# Antibody Fv designs against ribosomal protein bS6

The starting design was an antibody Fv modelled against small ribosomal subunit protein bS6 from an unclassified Candidatus Omnitrophota bacterium. Its VH loops lay across the target's strands, while VL reached a helix.

Target sequence: MERNYESMMIIRSDLGEDGLENVFNKISRKIEDLGGKVNNTNIWARERNFAYTLRSRGAEKKKFDKGCYWLINFTLDTKEIITLKEAIKLEENILRNIIINRSDK

Starting design: VH: QVQLVQSGAEVKKPGSSVKVSCKASGYEFALHMLSWVRQAPGQGLEYLGIIPPYFDIINYNEKFKGRVTITADKSTSTAYMELSSLRSEDTAVYYCARFYMSAVSSDIGLDVWGQGTMVTVSS VL: DVVMTQSPLSLPVTLGQPASISCRSSQSLVNFRGNTFLYWFQQRPGQSPRRLIYKVSNRDSGVPDRFSGSGSGTDFTLKISRVEAEDVGVYYCMQSYQAPFTFGQGTKLEIK

Predicted starting complex, target first:
Amino acid sequence: MERNYESMMIIRSDLGEDGLENVFNKISRKIEDLGGKVNNTNIWARERNFAYTLRSRGAEKKKFDKGCYWLINFTLDTKEIITLKEAIKLEENILRNIIINRSDK
Amino acid sequence: QVQLVQSGAEVKKPGSSVKVSCKASGYEFALHMLSWVRQAPGQGLEYLGIIPPYFDIINYNEKFKGRVTITADKSTSTAYMELSSLRSEDTAVYYCARFYMSAVSSDIGLDVWGQGTMVTVSS
Amino acid sequence: DVVMTQSPLSLPVTLGQPASISCRSSQSLVNFRGNTFLYWFQQRPGQSPRRLIYKVSNRDSGVPDRFSGSGSGTDFTLKISRVEAEDVGVYYCMQSYQAPFTFGQGTKLEIK
């Protein structure tokens, strides 16, 4: 069953504009490959100082005290949401994420 | 309706601490941030910091050099700001304000403000 | 820190006449997606600030259409086409392009 979702993601701040756009495009393509649709996105501030250091996952174990906030609204079949969450988990440049079902809210 | 309701006025002595609460209602607490802004009598507005409640990732204005602590309790939809080592120049009205963010709207920023909490620091 | 400079700081206006408030930022407020993080707030006597305009020119719900915002880059303007008595208060610009968020000094609008 198709549902509406909203996600807030924190992306590492040192990627530059092209690197940030690449992350956006990868996630958007994954949503579309799963049969979903990206409805809207917004980005708030390039950098935000953290009270503590966040550590990236993967081969580059870099610590970050700043991040970029990205919000995305998308439609996706509920059965595919776990597959999307796993893809986000593998994206090393996404430091933190939350996905909330907004369909009946 | 969206509301931010703050705790009541406080009178404090220099060197003590104050903790102001901000209870949010009428929106999804996890998807927006809360900011604290103060206004000394007859003065302008000054940013203290911001918290996205779900991530416990806080930005502080460096001017306060660790005297400000901002927290959030998701279970009660309440944010807190604590200011320590109070000085007379900390006398101000303290506001919480929602920093609205949405993927579906072009709307963004400090859209809803609490009623303010007067904190008076005097000997 | 981004410095926000307003002018004038005091603005006496005759009822029914236009008013204009300038705000300048010490750096561009535009991100790589073309969004400009500039806001206008109104603070009536004894009240909390109220957002009037976000992203340069977008009026908040319930804000009269006599209020308009314009500008680009580092230079921004709030205009009131015909000042009414309820417009008395202090007006602030603010940026959220980078932390700390910073406000202009405020412009006190008064009816003369």
């Amino acid at each position: 069953m198709e549902r509406n979702y909203e996600s807030m993601m924190i992306i590492r701040s040192d990627l530059g504009e092209d690197g940030l756009e690449n992350v956006f495009n990868k996630i958007s393509r994954k949503i579309e490959d799963l049969g979903g649709k990206v409805n809207n996105t917004n980005i708030w501030a390039r950098e935000r100082n953290f009270a503590y250091t966040l550590r990236s996952r993967g081969a580059e174990k870099k610590k970050f005290d700043k991040g970029c906030y990205w919000l995305i609204n998308f439609t996706l079949d509920t059965k595919e949401i776990i597959t999307l969450k796993e893809a986000i988990k593998l994206e090393e440049n996404i430091l933190r994420n939350i996905i909330i079902n907004r369909s009946d809210k | 309706q969206v509301q931010l309701v703050q705790s009541g006025a406080e009178v404090k002595k220099p060197g003590s601490s104050v903790k102001v609460s901000c209870k949010a209602s009428g929106y999804e607490f996890a998807l927006h941030m809360l900011s604290w802004v103060r206004q000394a009598p007859g003065q302008g507005l000054e940013y203290l910091g911001i918290i996205p409640p779900y991530f416990d990732i806080i930005n502080y204005n460096e001017k306060f050099k660790g005297r400000v602590t901002i927290t959030a309790d998701k279970s009660t939809s309440t944010a807190y700001m604590e200011l320590s080592s109070l000085r007379s120049e900390d006398t101000a009205v303290y506001y919480c304000a929602r920093f609205y963010m949405s993927a579906v709207s072009s709307d963004i920023g400090l859209d809803v403000w609490g009623q303010g909490t007067m904190v008076t620091v005097s000997s | 820190d981004v410095v926000m400079t307003q002018s004038p700081l005091s603005l006496p206006v005759t009822l029914g006449q236009p008013a204009s408030i300038s705000c300048r930022s010490s750096q561009s407020l535009v991100n790589f997606r073309g969004n400009t993080f500039l806001y206008w707030f109104q603070q009536r006597p004894g009240q909390s600030p109220r957002r009037l305009i976000y992203k340069v020119s977008n009026r908040d719900s319930g804000v009269p259409d006599r209020f308009s915002g314009s500008g680009s880059g580092t230079d921004f303007t709030l205009k009131i086409s015909r000042v009414e008595a309820e417009d008395v208060g202090v007006y602030y610009c603010m940026q959220s392009y980078q932390a700390p968020f910073t406000f202009g000094q405020g412009t006190k609008l008064e009816i003369k």

All structures and binding outcomes here were predicted in silico, not measured. Numbering is sequential along each chain, and residues without a VH or VL label belong to the target.

VH Phe55 rested on Met8, Ile10 and Ile98, and several side chains from VH and VL surrounded Trp44. The CDR-H3 backbone hydrogen-bonded to Glu6 and Asn42, and VL Arg33 formed a salt bridge with Glu21. Each design was compared with the parent sequence, meaning the best so far.

1. VH I57L+F99P replaced an isoleucine touching Ile10 and Phe50 and a phenylalanine lying against Trp44. Computed binding went down. The leucine also reached Tyr52 and Leu54, but the proline made no lasting contact, so losing the ring beside Trp44 may have outweighed that gain.

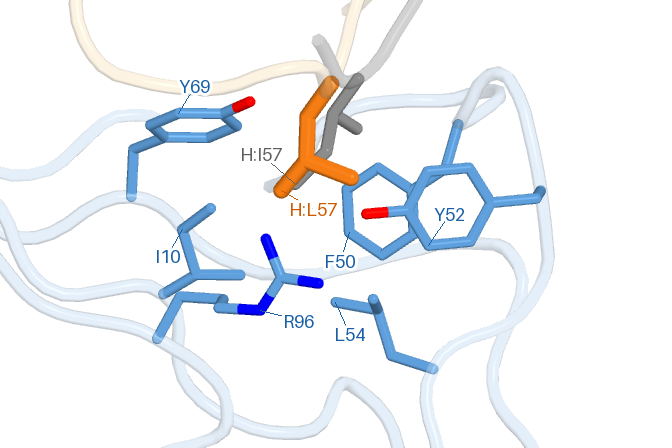
VH I57L near Ile10, Phe50, Tyr52 and Leu54, with the old side chain gray, the new one orange and target residues blue. Each close-up shows one of several predicted models, with close polar atoms joined by dashes; the discussion ignores those that don't recur across predictions.

2. VL F32Y+F37Y added hydroxyls to two rings, the first against Glu17, Leu20 and Ile43, the second grazing Trp44 and Ala45. Predicted binding was essentially unchanged, and the parent sequence stayed. VL Tyr32 kept those neighbours and added Arg46, suggesting room for a hydroxyl but little use for it.

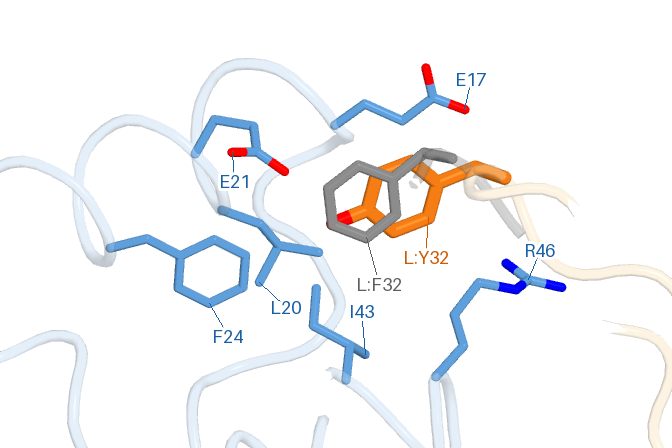
VL F32Y near Glu17, Leu20, Ile43 and Arg46.

3. VH E28M+S102H changed a glutamate touching Ile100 and a serine whose backbone bonded to Asn42. The predicted effect was negative. The histidine kept that bond and added one to Arg102, while the methionine left the target. Removing a negative charge near Arg102 may have hurt.

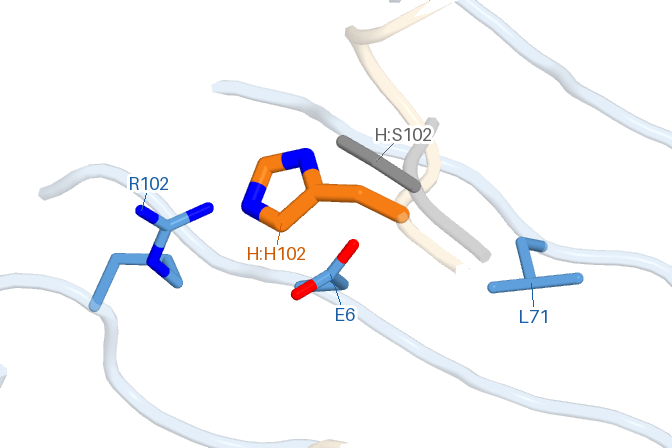
VH S102H near Glu6, Leu71 and Arg102.

4. VH M33L+I57V + VL S96A altered a methionine on Trp44, the isoleucine on Ile10 and Phe50, and a serine skimming Ala45. This design was superior by the score and became the parent sequence. VH Leu33 met Met8 and Tyr69, VH Val57 added Leu54, and the VL Ala96 backbone hydrogen-bonded to Trp44. Either the repacking or the new bond could explain the gain.

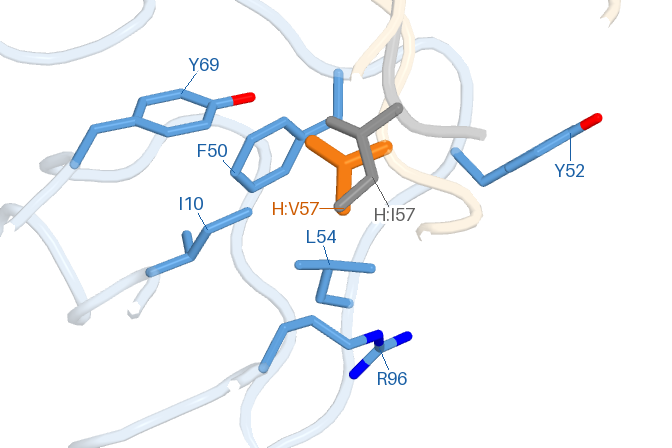
VH I57V near Ile10, Phe50 and Leu54.

5. VH D56Y+F99K + VL F32Q replaced an aspartate salt-bridged to Arg96, the ring on Trp44, and the ring on Glu17, Leu20, Phe24 and Ile43. Computed binding went down sharply. The Fv could not be placed reliably, leaving no contacts to interpret. Exchanging two packed rings for polar side chains while removing a salt bridge was plausibly too costly.

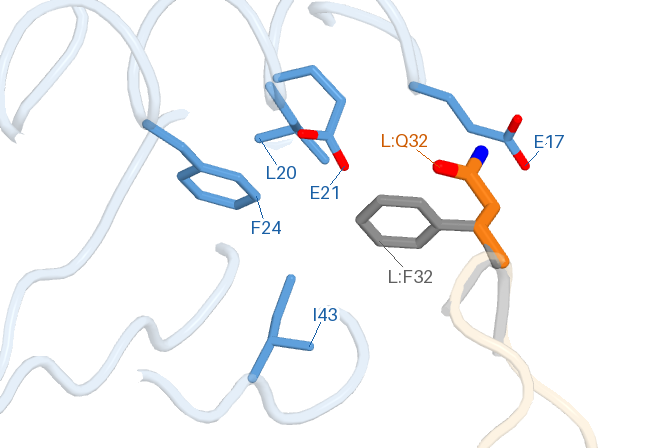
VL F32Q laid onto the parent's pose, near Glu17, Leu20, Phe24 and Ile43.

6. VH F99W+S105L + VL F32I changed the same two rings and a serine whose backbone bonded to Asn42. The predicted effect was strongly negative. The tryptophan still touched Trp44, but VH Ile108 no longer did. The serine's bond disappeared, and VL Ile32 reached only Glu17. Weakened contact with both strand and helix probably contributed.

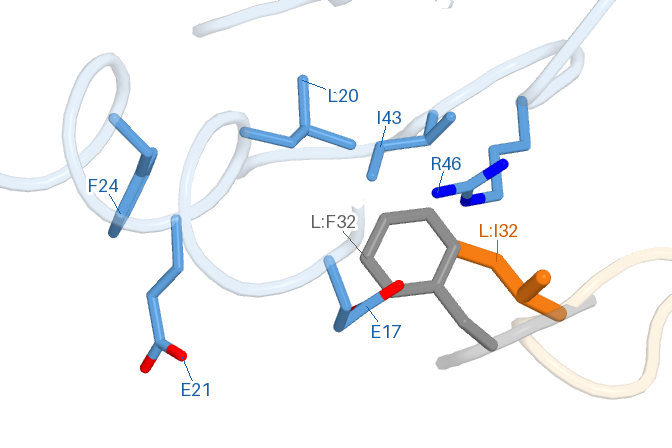
VL F32I near Glu17, Leu20, Phe24 and Ile43.

7. VH N59R + VL F37L replaced an asparagine hydrogen-bonded to the Asn49 backbone and a phenylalanine resting on Trp44. The pair was predicted to impair binding greatly. The arginine lay along Arg48 and Asn49 without that bond, and the leucine only brushed Trp44. Placing a positive charge beside Arg48 may have compounded those losses.

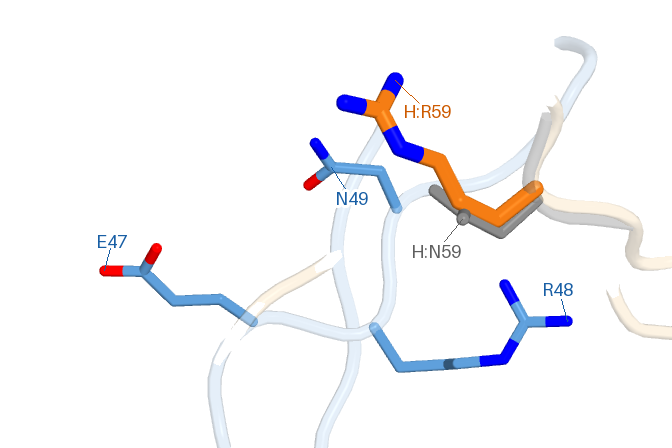
VH N59R near Glu47, Arg48 and Asn49.

8. VH F55Y+V57G+I108L edited the ring over Met8, Ile10 and Ile98, the valine on Ile10, Phe50 and Leu54, and an isoleucine on Asn42 and Trp44. The design was inferior by the score. The tyrosine hydrogen-bonded to the Met8 and Ile98 backbones, but the glycine gave up the valine's packing and the leucine lost Asn42. The added bonds apparently could not compensate.

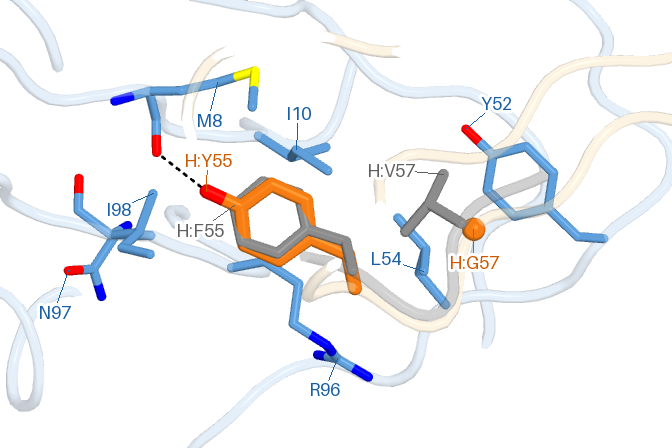
VH F55Y+V57G near Met8, Ile10, Leu54 and Ile98.

9. VH V104T + VL V30Q made two valines polar, the first touching Asn73 and the second off the interface. Computed binding held about level, and neither edit was kept. The threonine still met Asn73 and the glutamine stayed clear, suggesting that both positions tolerated polarity.

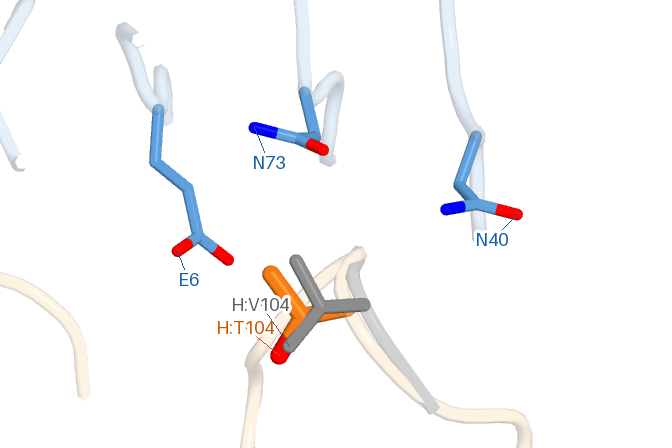
VH V104T near Glu6, Asn40 and Asn73.

10. VH L34V + VL A99L changed a leucine with no lasting target contact and an alanine that just reached Arg48. The predicted effect was positive, and both edits entered the parent sequence. VL Leu99 settled against Trp44 and Arg48, while VH Val34 remained away from the target. Extra nonpolar cover for Trp44 was the likelier cause, although the edits were not tested separately.

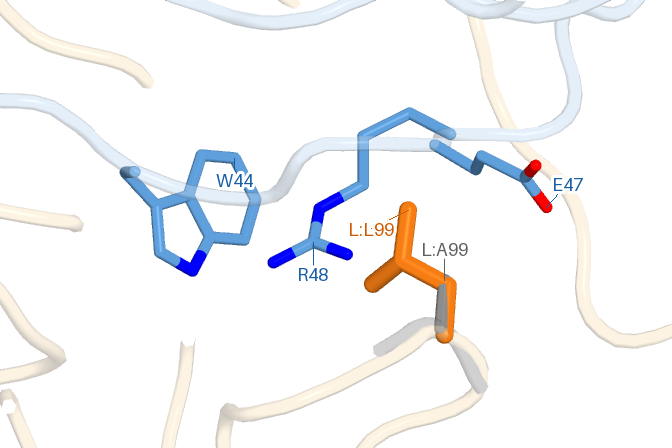
VL A99L near Trp44, Glu47 and Arg48.

11. VH L31H+I58F + VL R33K replaced a leucine on Glu6, Ile100 and Arg102, an isoleucine paired backbone to backbone with Ala51, and the arginine bridging to Glu21. Computed binding went down steeply. The histidine retained only Ile100, and both the backbone pairing and the salt bridge vanished. Loosening three separate anchors probably explained the size of the drop.

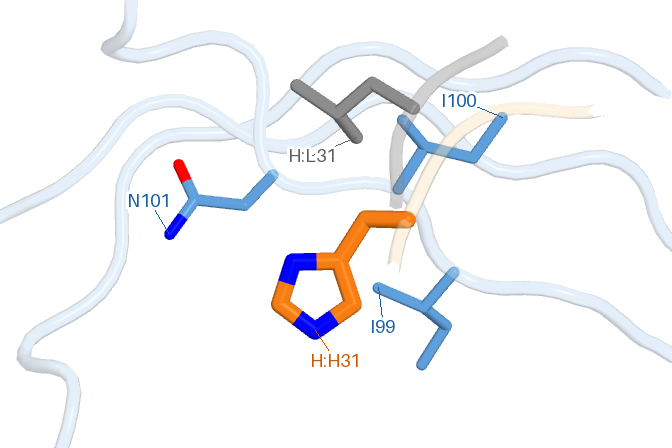
VH L31H, with the old binder laid onto the new pose, near Ile99, Ile100 and Asn101.

12. VH L31Y+H32I+V57L changed that same leucine, a histidine grazing Met8, and the valine on Ile10, Phe50 and Leu54. The result was far inferior by the score. The tyrosine gained Met8 and Leu71 but lost Arg102, the isoleucine made no lasting contact, and the new leucine added Tyr52. VH Leu33 lost Met8, and both it and VH Met101 lost Tyr69, suggesting disturbed packing nearby.

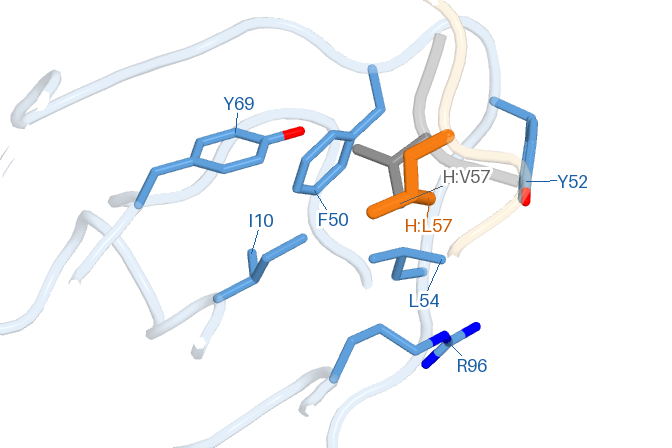
VH V57L near Ile10, Phe50, Tyr52 and Leu54.

13. VH L31W+P52M enlarged the leucine on Glu6, Ile100 and Arg102 and a proline in faint contact with Tyr69. These edits were predicted to improve binding and were carried forward. The tryptophan spanned Glu6, Ser7, Met8, Leu71, Ile98 and Ile100, and the methionine lay on Met8 and Tyr69. VH Glu28 traded its Ile100 contact for a salt bridge with Arg102. Together the larger side chains probably covered this mostly nonpolar face more fully.

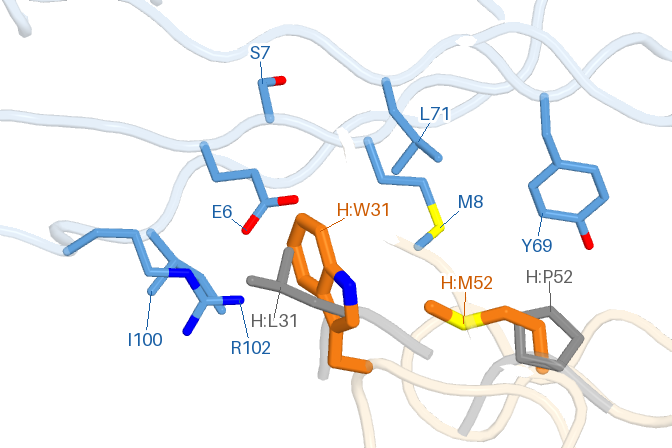
VH L31W+P52M near Glu6, Met8, Tyr69, Leu71 and Ile100.

14. VH A103K + VL F32V+F37I replaced an alanine tucked against Glu6, Leu71, Ile72 and Asn73, along with the VL rings on the helix and Trp44. The predicted effect was severely negative. No dependable model of the complex emerged. Lysine may not have fitted the alanine's niche, though losing both rings could also account for the result.

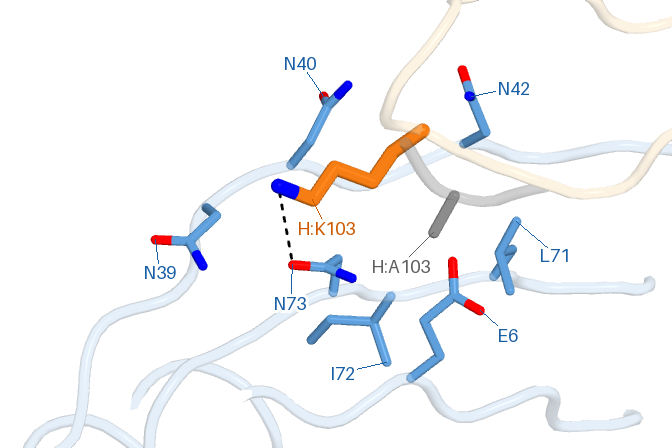
VH A103K near Glu6, Asn40, Leu71 and Asn73.

15. VH E28L + VL Y97F changed the glutamate paired with Arg102 and a tyrosine skimming Ala45. The predicted effect was roughly neutral, so the parent sequence stood. The leucine only brushed Ile100, the phenylalanine remained marginal, and VH Val104 picked up Arg102. The salt bridge therefore seemed dispensable in this setting.

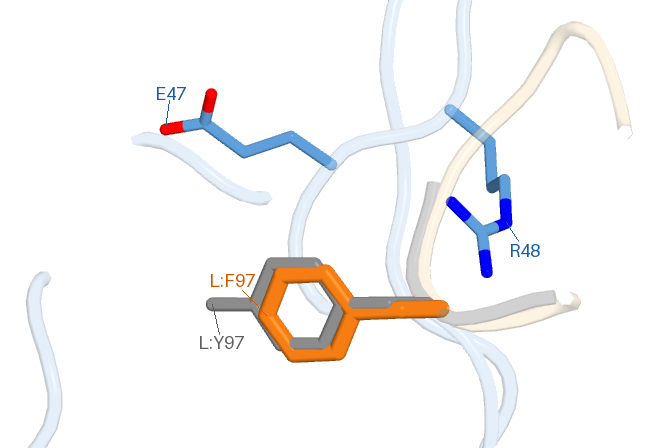
VL Y97F near Glu47 and Arg48.

16. VH W31I+M52F+M101F replaced the tryptophan spanning the strands and two methionines that both touched Met8 and Tyr69. Computed binding went down. The isoleucine kept only Met8 and Ile100, neither new ring held Met8, and VH Phe55 lost it too. Thinner coverage around Met8 was a likely cause.

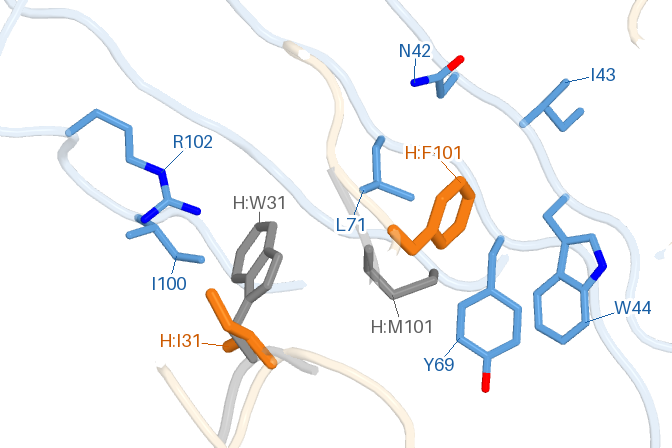
VH W31I+M101F near Trp44, Tyr69, Leu71 and Ile100.

Design 13 was the best overall, with a confidently modelled interface and predicted binding far above that of the start. It carried VH L31W+M33L+L34V+P52M+I57V and VL S96A+A99L.

Final design: VH: QVQLVQSGAEVKKPGSSVKVSCKASGYEFAWHLVSWVRQAPGQGLEYLGIIMPYFDVINYNEKFKGRVTITADKSTSTAYMELSSLRSEDTAVYYCARFYMSAVSSDIGLDVWGQGTMVTVSS VL: DVVMTQSPLSLPVTLGQPASISCRSSQSLVNFRGNTFLYWFQQRPGQSPRRLIYKVSNRDSGVPDRFSGSGSGTDFTLKISRVEAEDVGVYYCMQAYQLPFTFGQGTKLEIK

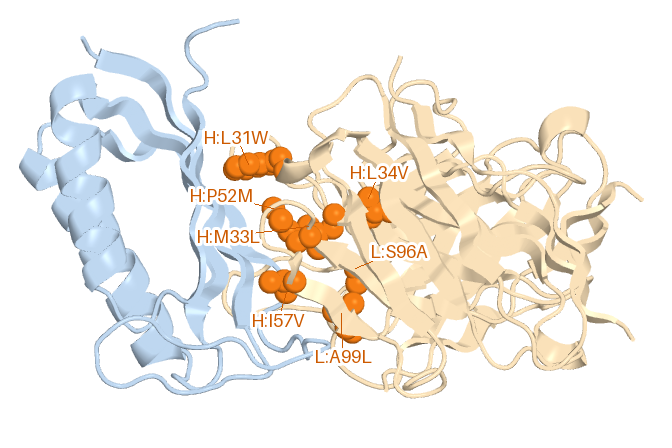
The final complex, with the target pale blue, the binder pale orange and side chains that differ from the start as orange spheres.

Because every design combined edits, the preferences at single positions remained inferences. The predictions favored broad nonpolar cover of Met8, Tyr69, Leu71 and Ile98, supplied by VH Trp31 and Phe55 and the flexible VH Met52 and Met101. Compact VH Val57 suited the patch at Ile10 and Phe50. They also favored VH Phe99 and an aromatic ring at VL 37 beside Trp44, with another ring at VL 32 against the helix. The best design kept the backbone bonds of VH Ile58, VL Ala96 and CDR-H3, including those of the small VH Ala103, as well as the polar contacts of VH Asn59 and VL Arg33.

The predictions disfavored designs that put non-aromatic residues at VL 32 or 37, replaced VH Phe99, used glycine or leucine at VH 57, or placed long positive side chains at VH 59 or 103. New contacts brought no predicted benefit when these anchors were given up alongside them.